A small binder can hold a patch of strands and loops only by covering its scattered nonpolar groups while accommodating the polar side chains and backbone between them. That was the problem on this bacterial mannose-6-phosphate isomerase, where a methionine and a valine lay among threonines, glycines and charged residues. The structures and binding effects described here were computed, not measured.

The target sequence was: MKEKMKKSNFNEDIVKLAQKNDYFRRVLLTTELSQLVVMSIQPGEDIGEETHDGIDQILSIVSGAGAAMIEGVTSPVKAGSVVVVPAGTRHNFVNTGKEPLKLYTVYAPPDHKDDTVHRTKADALTDPNEQHEE

The starting 80-residue minibinder was: GPKVPLTPRQKRLVAKARHFLSPEVLQQMIELFESGFDGDHVPLFRVNKRTGKVETLVLPQDASEAEVERRVAATKAKIQ

Folding the sequences together gives this model.
Amino acid sequence: MKEKMKKSNFNEDIVKLAQKNDYFRRVLLTTELSQLVVMSIQPGEDIGEETHDGIDQILSIVSGAGAAMIEGVTSPVKAGSVVVVPAGTRHNFVNTGKEPLKLYTVYAPPDHKDDTVHRTKADALTDPNEQHEE
Amino acid sequence: GPKVPLTPRQKRLVAKARHFLSPEVLQQMIELFESGFDGDHVPLFRVNKRTGKVETLVLPQDASEAEVERRVAATKAKIQ
Repeated sequence: MKEKMKKSNFNEDIVKLAQKNDYFRRVLLTTELSQLVVMSIQPGEDIGEETHDGIDQILSIVSGAGAAMIEGVTSPVKAGSVVVVPAGTRHNFVNTGKEPLKLYTVYAPPDHKDDTVHRTKADALTDPNEQHEE
Repeated sequence: GPKVPLTPRQKRLVAKARHFLSPEVLQQMIELFESGFDGDHVPLFRVNKRTGKVETLVLPQDASEAEVERRVAATKAKIQ
């Protein structure tokens, strides 16, 4: 049975949720104007180059070591880093370390269908609901 | 800003990669190392000339020459 979090009652330890998540992508909550997602990225793996027209993204690193690649500029990220990606900004995130990169991210407005779970990056790449022309 | 000297490990990866990377991507790797990057997986990007899309290339810092070749070729195969 899929755990359902009510919008008005969501008050959780996001660090613990991100740490215990082993899936590439798991949507935790979708509202009209925002979407909270946790991700786990394997060593040497990236999220994938993207540009979100009309969607801002805030991404916070919980643990691990990575790199943010923003409009051709590569910067390190670590636990406690936050990266803000304004709408229309070309970006990617890479796990540059030896351990899983654990993070949570907020899309405003939502980017993924509610209740989306991708166990692996390969699942995300083949998900028909993620086939967008940007 | 001041450049950080490349470590022996980084110099070895540059030597292996120079035969497979364009001058632009090789320079990107050198500049990343000179900024102090010391991660186990080296993130690089290139523009696919046919599609205009940016492609990410990730090289394990200790990759063999054959592994570098394979990863670069896999990226090129996606654009053909």

In a binder loop, F37 rested on target T96, while D40 hydrogen-bonded to T96, backbone to backbone, and lay against K98. On the binder's first strand, H41 also paired with the T96 backbone, covered target P43, G44 and T96, and hydrogen-bonded to the G97 backbone. Binder P43 sat on target M69, V94 and T96, and F45 on M69 and G72. On the second strand, V54 met target E49 and R90, T56 touched M69 and hydrogen-bonded to N92, and V58 covered G44 and V94.

The first variant, H41->W/V72->T, was a far poorer predicted binder than the start. No reliable pose emerged. An indole may have been too bulky for the histidine's place against target P43, G44 and T96, but the replacement in the third helix, away from the interface, could also have disturbed the fold.

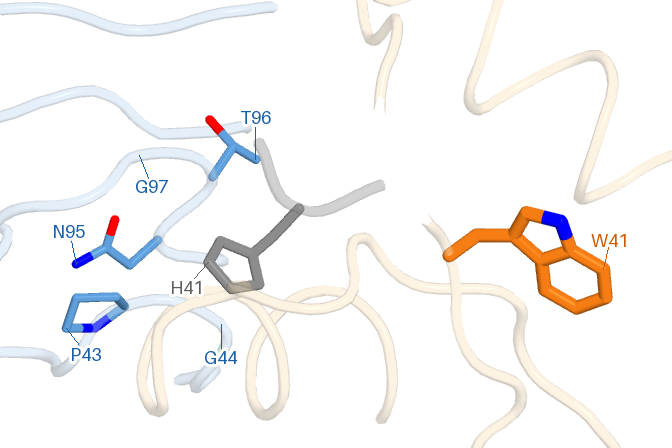
H41->W is laid onto the earlier pose, with the old side chain gray, the new one orange and target P43, G44 and N95 to G97 blue. These views use one predicted model apiece and draw its polar contacts as dashes; the discussion ignores those that don't recur across predictions.

With F37->L/V54->I, the modelled interaction got much weaker, and the binder could not be placed with confidence. Both replacements kept hydrophobic character, which suggested that shape mattered, either in the ring on target T96 or in the compact valine against E49 and R90.

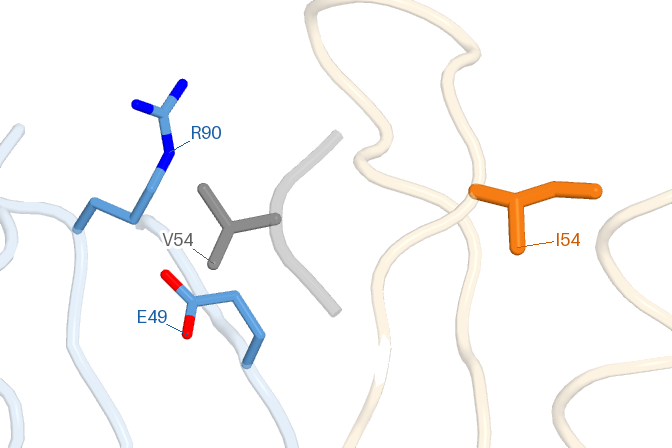
V54->I is overlaid on the earlier pose beside target E49 and R90.

H19->K/D40->E gave a better predicted binder and became the running best. Position 19, in the first helix, had no steady target contact before or after. E40 kept the backbone bond to target T96 and the contact with K98, while H41 lost its bond to G97. A longer acidic side chain might suit the lysine better, but the contacts did not explain the gain or show which replacement produced it.

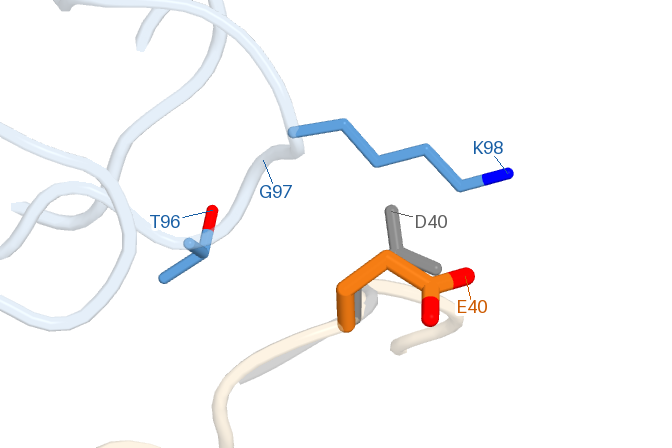
D40->E is shown with target T96, G97 and K98.

G39->Y/L44->N, made on that new background, weakened the modelled interaction greatly. The original residues had only grazed target T96 and M69, respectively, yet no dependable pose remained. The cost may have been internal, since glycine permits unusual loop conformations and asparagine suits strands less well than leucine.

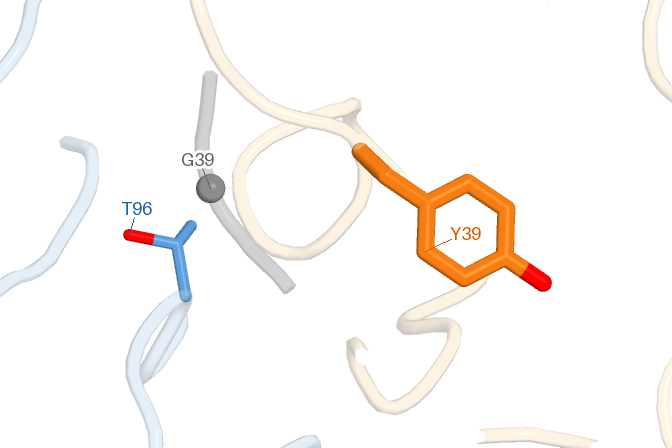
G39->Y is superimposed on the earlier pose near target T96.

P43->S/V54->L was a much poorer predicted binder, with no settled placement. The binder's proline had lain across target M69, V94 and T96, and a small polar serine would probably cover that surface badly. Leucine also altered the branching beside E49 and R90, so either replacement could have been responsible.

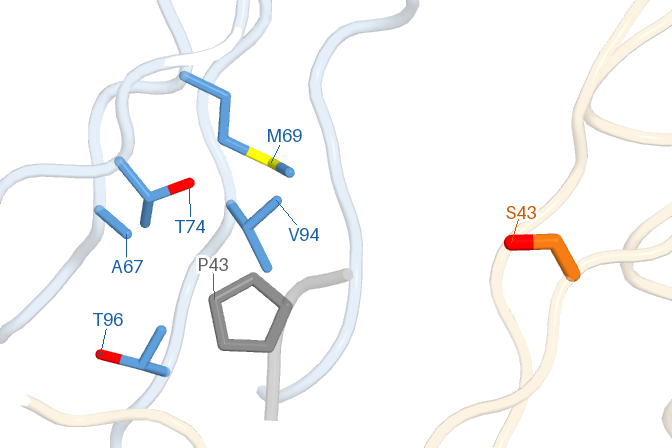
P43->S is laid onto the earlier pose among target A67, M69, T74, V94 and T96.

After F37->T/H41->S, the modelled interaction was weaker. The binder adopted a different pose, with T37 brushing target P76 and S41 lying against V77 and K78 and hydrogen-bonding to S81. Removing both rings from around T96 plausibly left too little to hold the original arrangement.

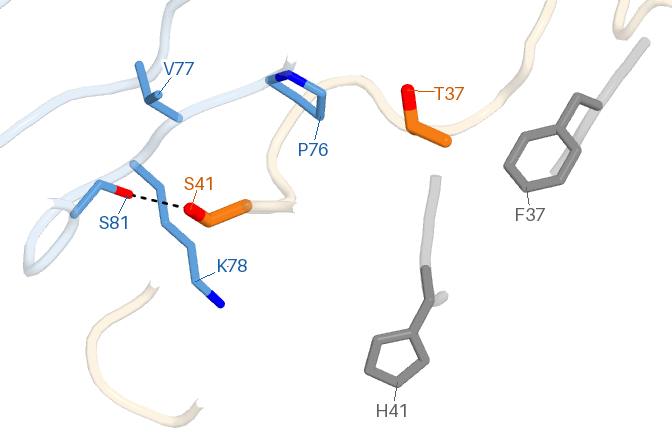
H41->S and F37->T appear with target P76, V77, K78 and S81, the old binder laid onto the new pose.

H41->S/P43->M made a far poorer predicted binder. Its position on the target was unresolved. Both original residues had pressed on target T96 from the first strand, and a flexible methionine, although nonpolar, may have been no substitute for a rigid proline when the histidine ring was also gone.

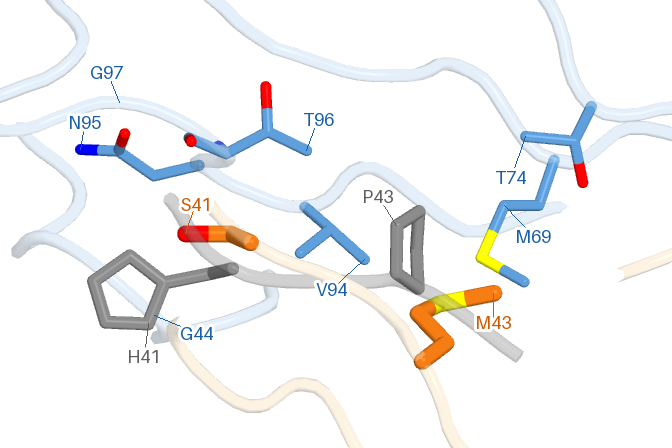
P43->M and H41->S are overlaid on the earlier pose near target G44, M69, V94 and T96.

The modelled interaction got far weaker with E40->F/P43->A, and no trustworthy pose was found. Phenylalanine removed the negative charge beside target K98, and alanine offered less surface to M69 and V94. Either loss might have accounted for the result.

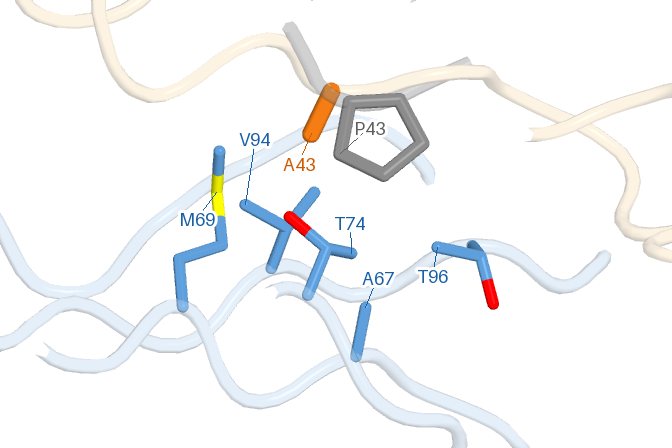
P43->A is set on the earlier pose with target A67, M69, T74, V94 and T96.

L44->M/V54->Q yielded a much poorer predicted binder. The pose changed, and neither new residue touched the target consistently. Glutamine could in principle have hydrogen-bonded to target E49 or R90, but the valine's contacts there were lost and nothing took their place at that position.

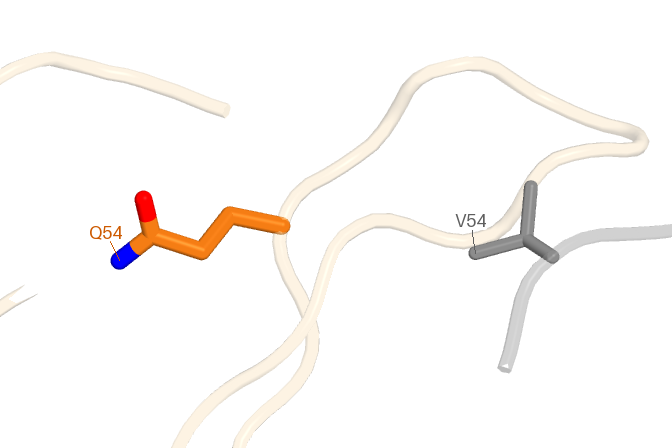
V54->Q is shown with the old binder laid onto the new pose and no target residue near enough to draw.

With E40->Q/V58->A, the modelled interaction became much weaker. Q40 kept its contacts with target T96 and K98 and added G97, and H41 regained its bond to the G97 backbone. A58 still reached target G44 but no longer V94. The added contacts apparently could not offset the lost nonpolar packing, the lost charge near K98, or both.

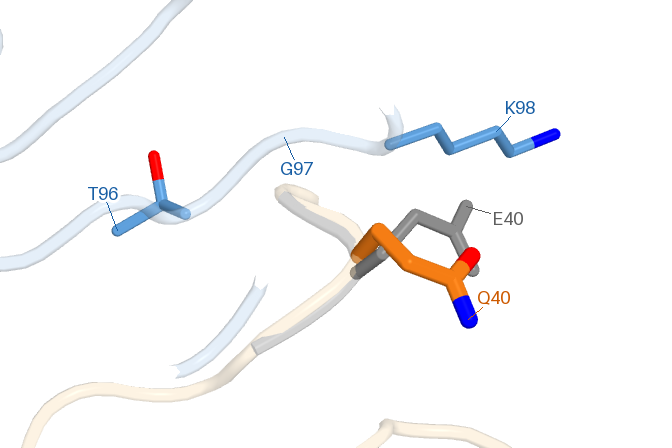
E40->Q is shown beside target T96, G97 and K98.

L32->S/H41->Y left the modelled interaction essentially unchanged and was not carried forward. Tyrosine reproduced the histidine's packing on target P43, G44 and T96 and its backbone bond. In the second helix, S32 gave up a glancing contact with target T74; elsewhere, E40 gained contact with G97 and V54 lost it with E49. Tyrosine seemed tolerated, although opposing effects could have cancelled.

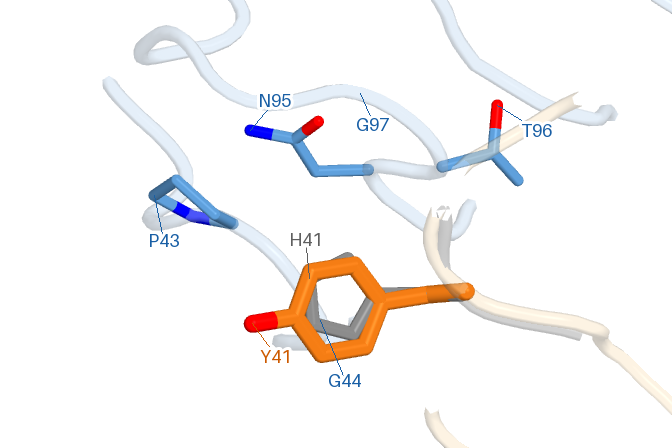
H41->Y is shown against target P43, G44 and N95 to G97.

F37->L/V58->S was a far poorer predicted binder. In its altered pose, L37 only skimmed target P76 and S58 lay against S75, replacing the contacts with T96, G44 and V94. This fitted a need for the ring at 37 or the valine at 58, without distinguishing between them.

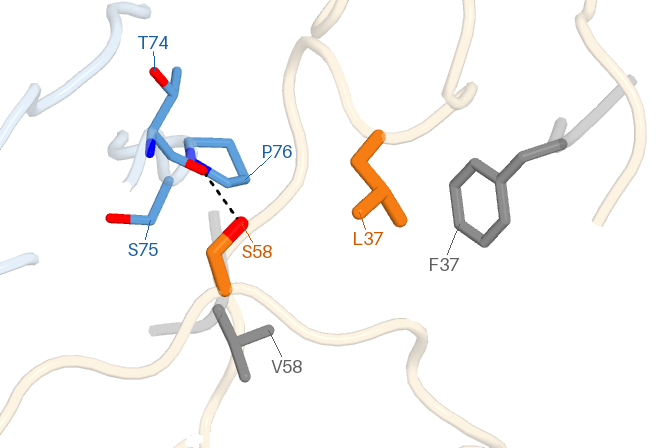
V58->S and F37->L appear with target T74, S75 and P76, the old binder laid onto the new pose.

F37->K/H41->Y weakened the modelled interaction sharply and left no credible pose. Because tyrosine had already been accommodated at 41, suspicion fell on the lysine, which removed the ring from target T96 and put a positive charge near the loop carrying K98.

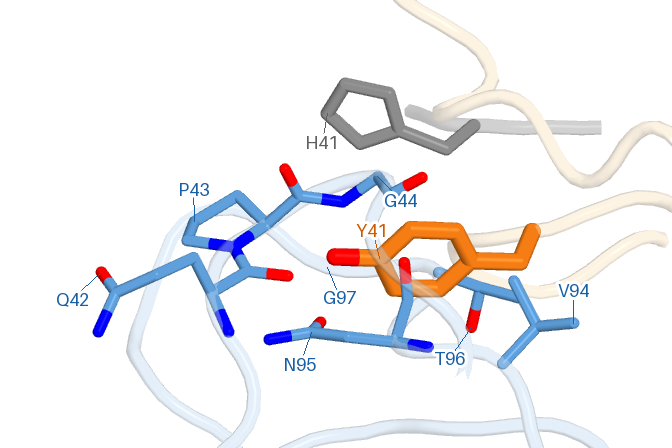
H41->Y is overlaid on the earlier pose with target Q42 to G44 and V94 to G97.

With H41->Y/E55->A, the modelled interaction got stronger, and this variant became the running best. Y41 preserved the histidine's contacts, and F45 lost its contact with target M69. On the second strand, A55 lightly touched target E49, whereas E55 had made no steady contact. Removing a carboxylate near E49 may have relieved repulsion, a reading consistent with the earlier neutral tyrosine variant, though neither replacement was tested alone.

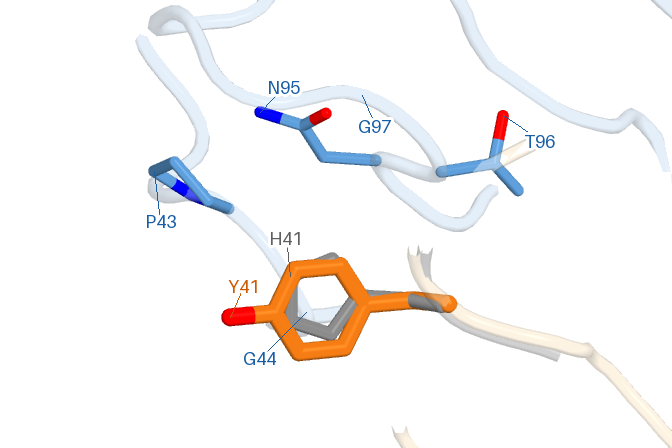
H41->Y is drawn with target P43, G44, N95, T96 and G97.

Y41->F/L44->Y was a much poorer predicted binder than the new running best. It could not be docked convincingly. Position 41 lost only a hydroxyl, so either a polar group on that ring mattered beside the target's loops, or the first strand could not accommodate tyrosine where leucine had just brushed target M69.

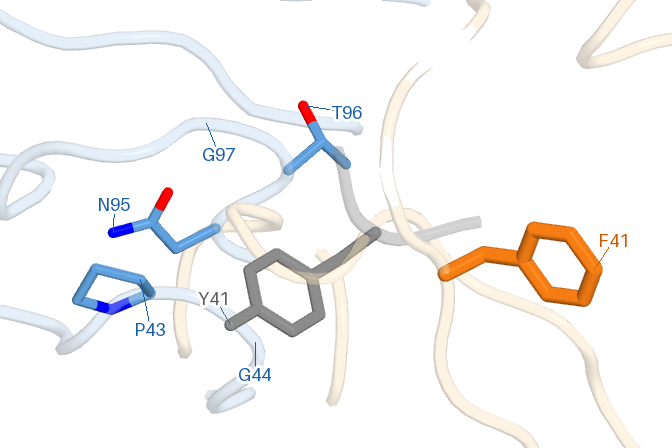
Y41->F is laid onto the earlier pose near target P43, G44 and N95 to G97.

Y41->L/V54->S made the modelled interaction far weaker, with no well-defined pose. The variant gave up both the flat ring over target P43 and G44 and the branched nonpolar group against E49 and R90, probably loosening the hold of both strands.

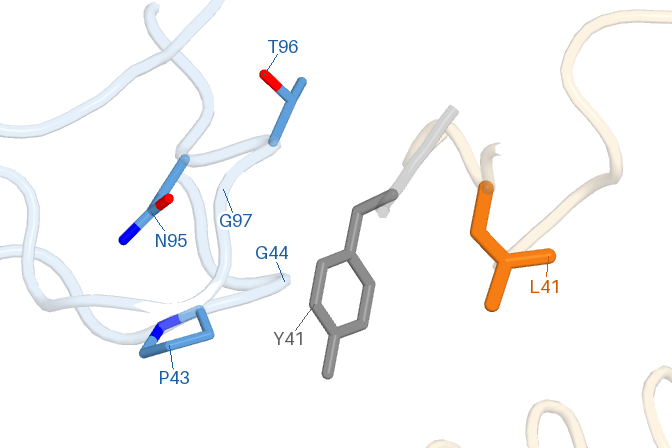
Y41->L is shown with target P43, G44 and N95 to G97.

F37->Q/T56->W produced a far poorer predicted binder whose placement was uncertain. In the running best, T56 touched target M69, hydrogen-bonded to E49 and N92, and also engaged E49 through its backbone. Tryptophan lacked the hydroxyl and probably crowded this polar spot, although the simultaneous loss of F37 confounded the comparison.

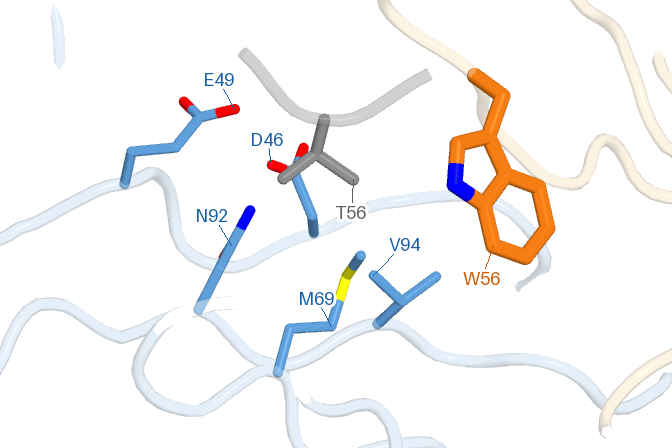
T56->W is superimposed on the earlier pose among target D46, E49, M69, N92 and V94.

After L32->R/L44->D, the modelled interaction was much weaker. R32 settled against target T74, D44 still grazed M69, and F45 recovered its M69 contact, so the contacts did not explain the loss. Replacing leucines with charged residues may have strained the binder itself, particularly with aspartate in a strand.

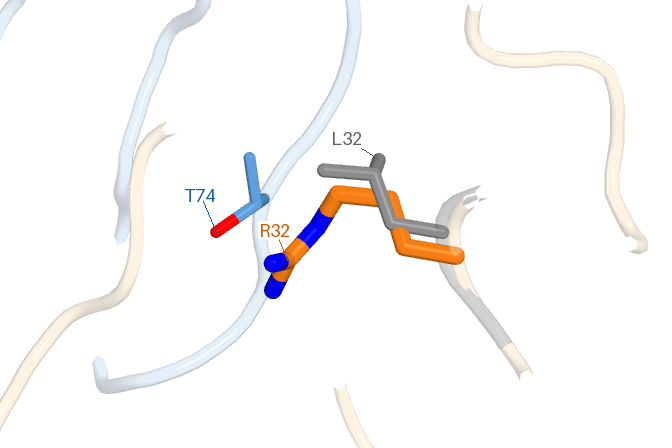
L32->R is shown next to target T74.

The best design overall therefore carried H19->K/D40->E/H41->Y/E55->A. It was a far better predicted binder than the start, and its interface was modelled with confidence.

Its sequence was: GPKVPLTPRQKRLVAKARKFLSPEVLQQMIELFESGFDGEYVPLFRVNKRTGKVATLVLPQDASEAEVERRVAATKAKIQ

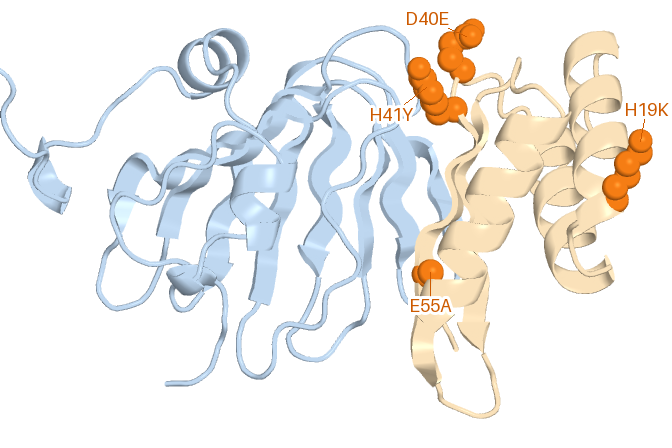
The whole final complex is shown with the target pale blue, the binder pale orange and the side chains that differ from the start as orange spheres.

The predictions favored a binder that gripped target T96 through the backbone of positions 40 and 41 and surrounded it with rings: phenylalanine at 37, tyrosine or histidine at 41, and proline at 43, which also covered M69 and V94. Glutamate at 40 appeared to suit target K98. On the second strand, they favored compact branched residues, with valine at 54 against target E49 and R90, threonine at 56 bonding to E49 and N92, and valine at 58 over G44 and V94. F45 covered target G72 but was never varied, and K19 and A55 accompanied gains while making little or no contact.

Because replacements always came in pairs, the cautions were inferences too. The predictions argued against removing those rings, shrinking V58, reshaping V54, or placing tryptophan at 41 or 56. They also favored keeping L44, which hardly met the target, yet whose replacement always came with a much weaker modelled interaction.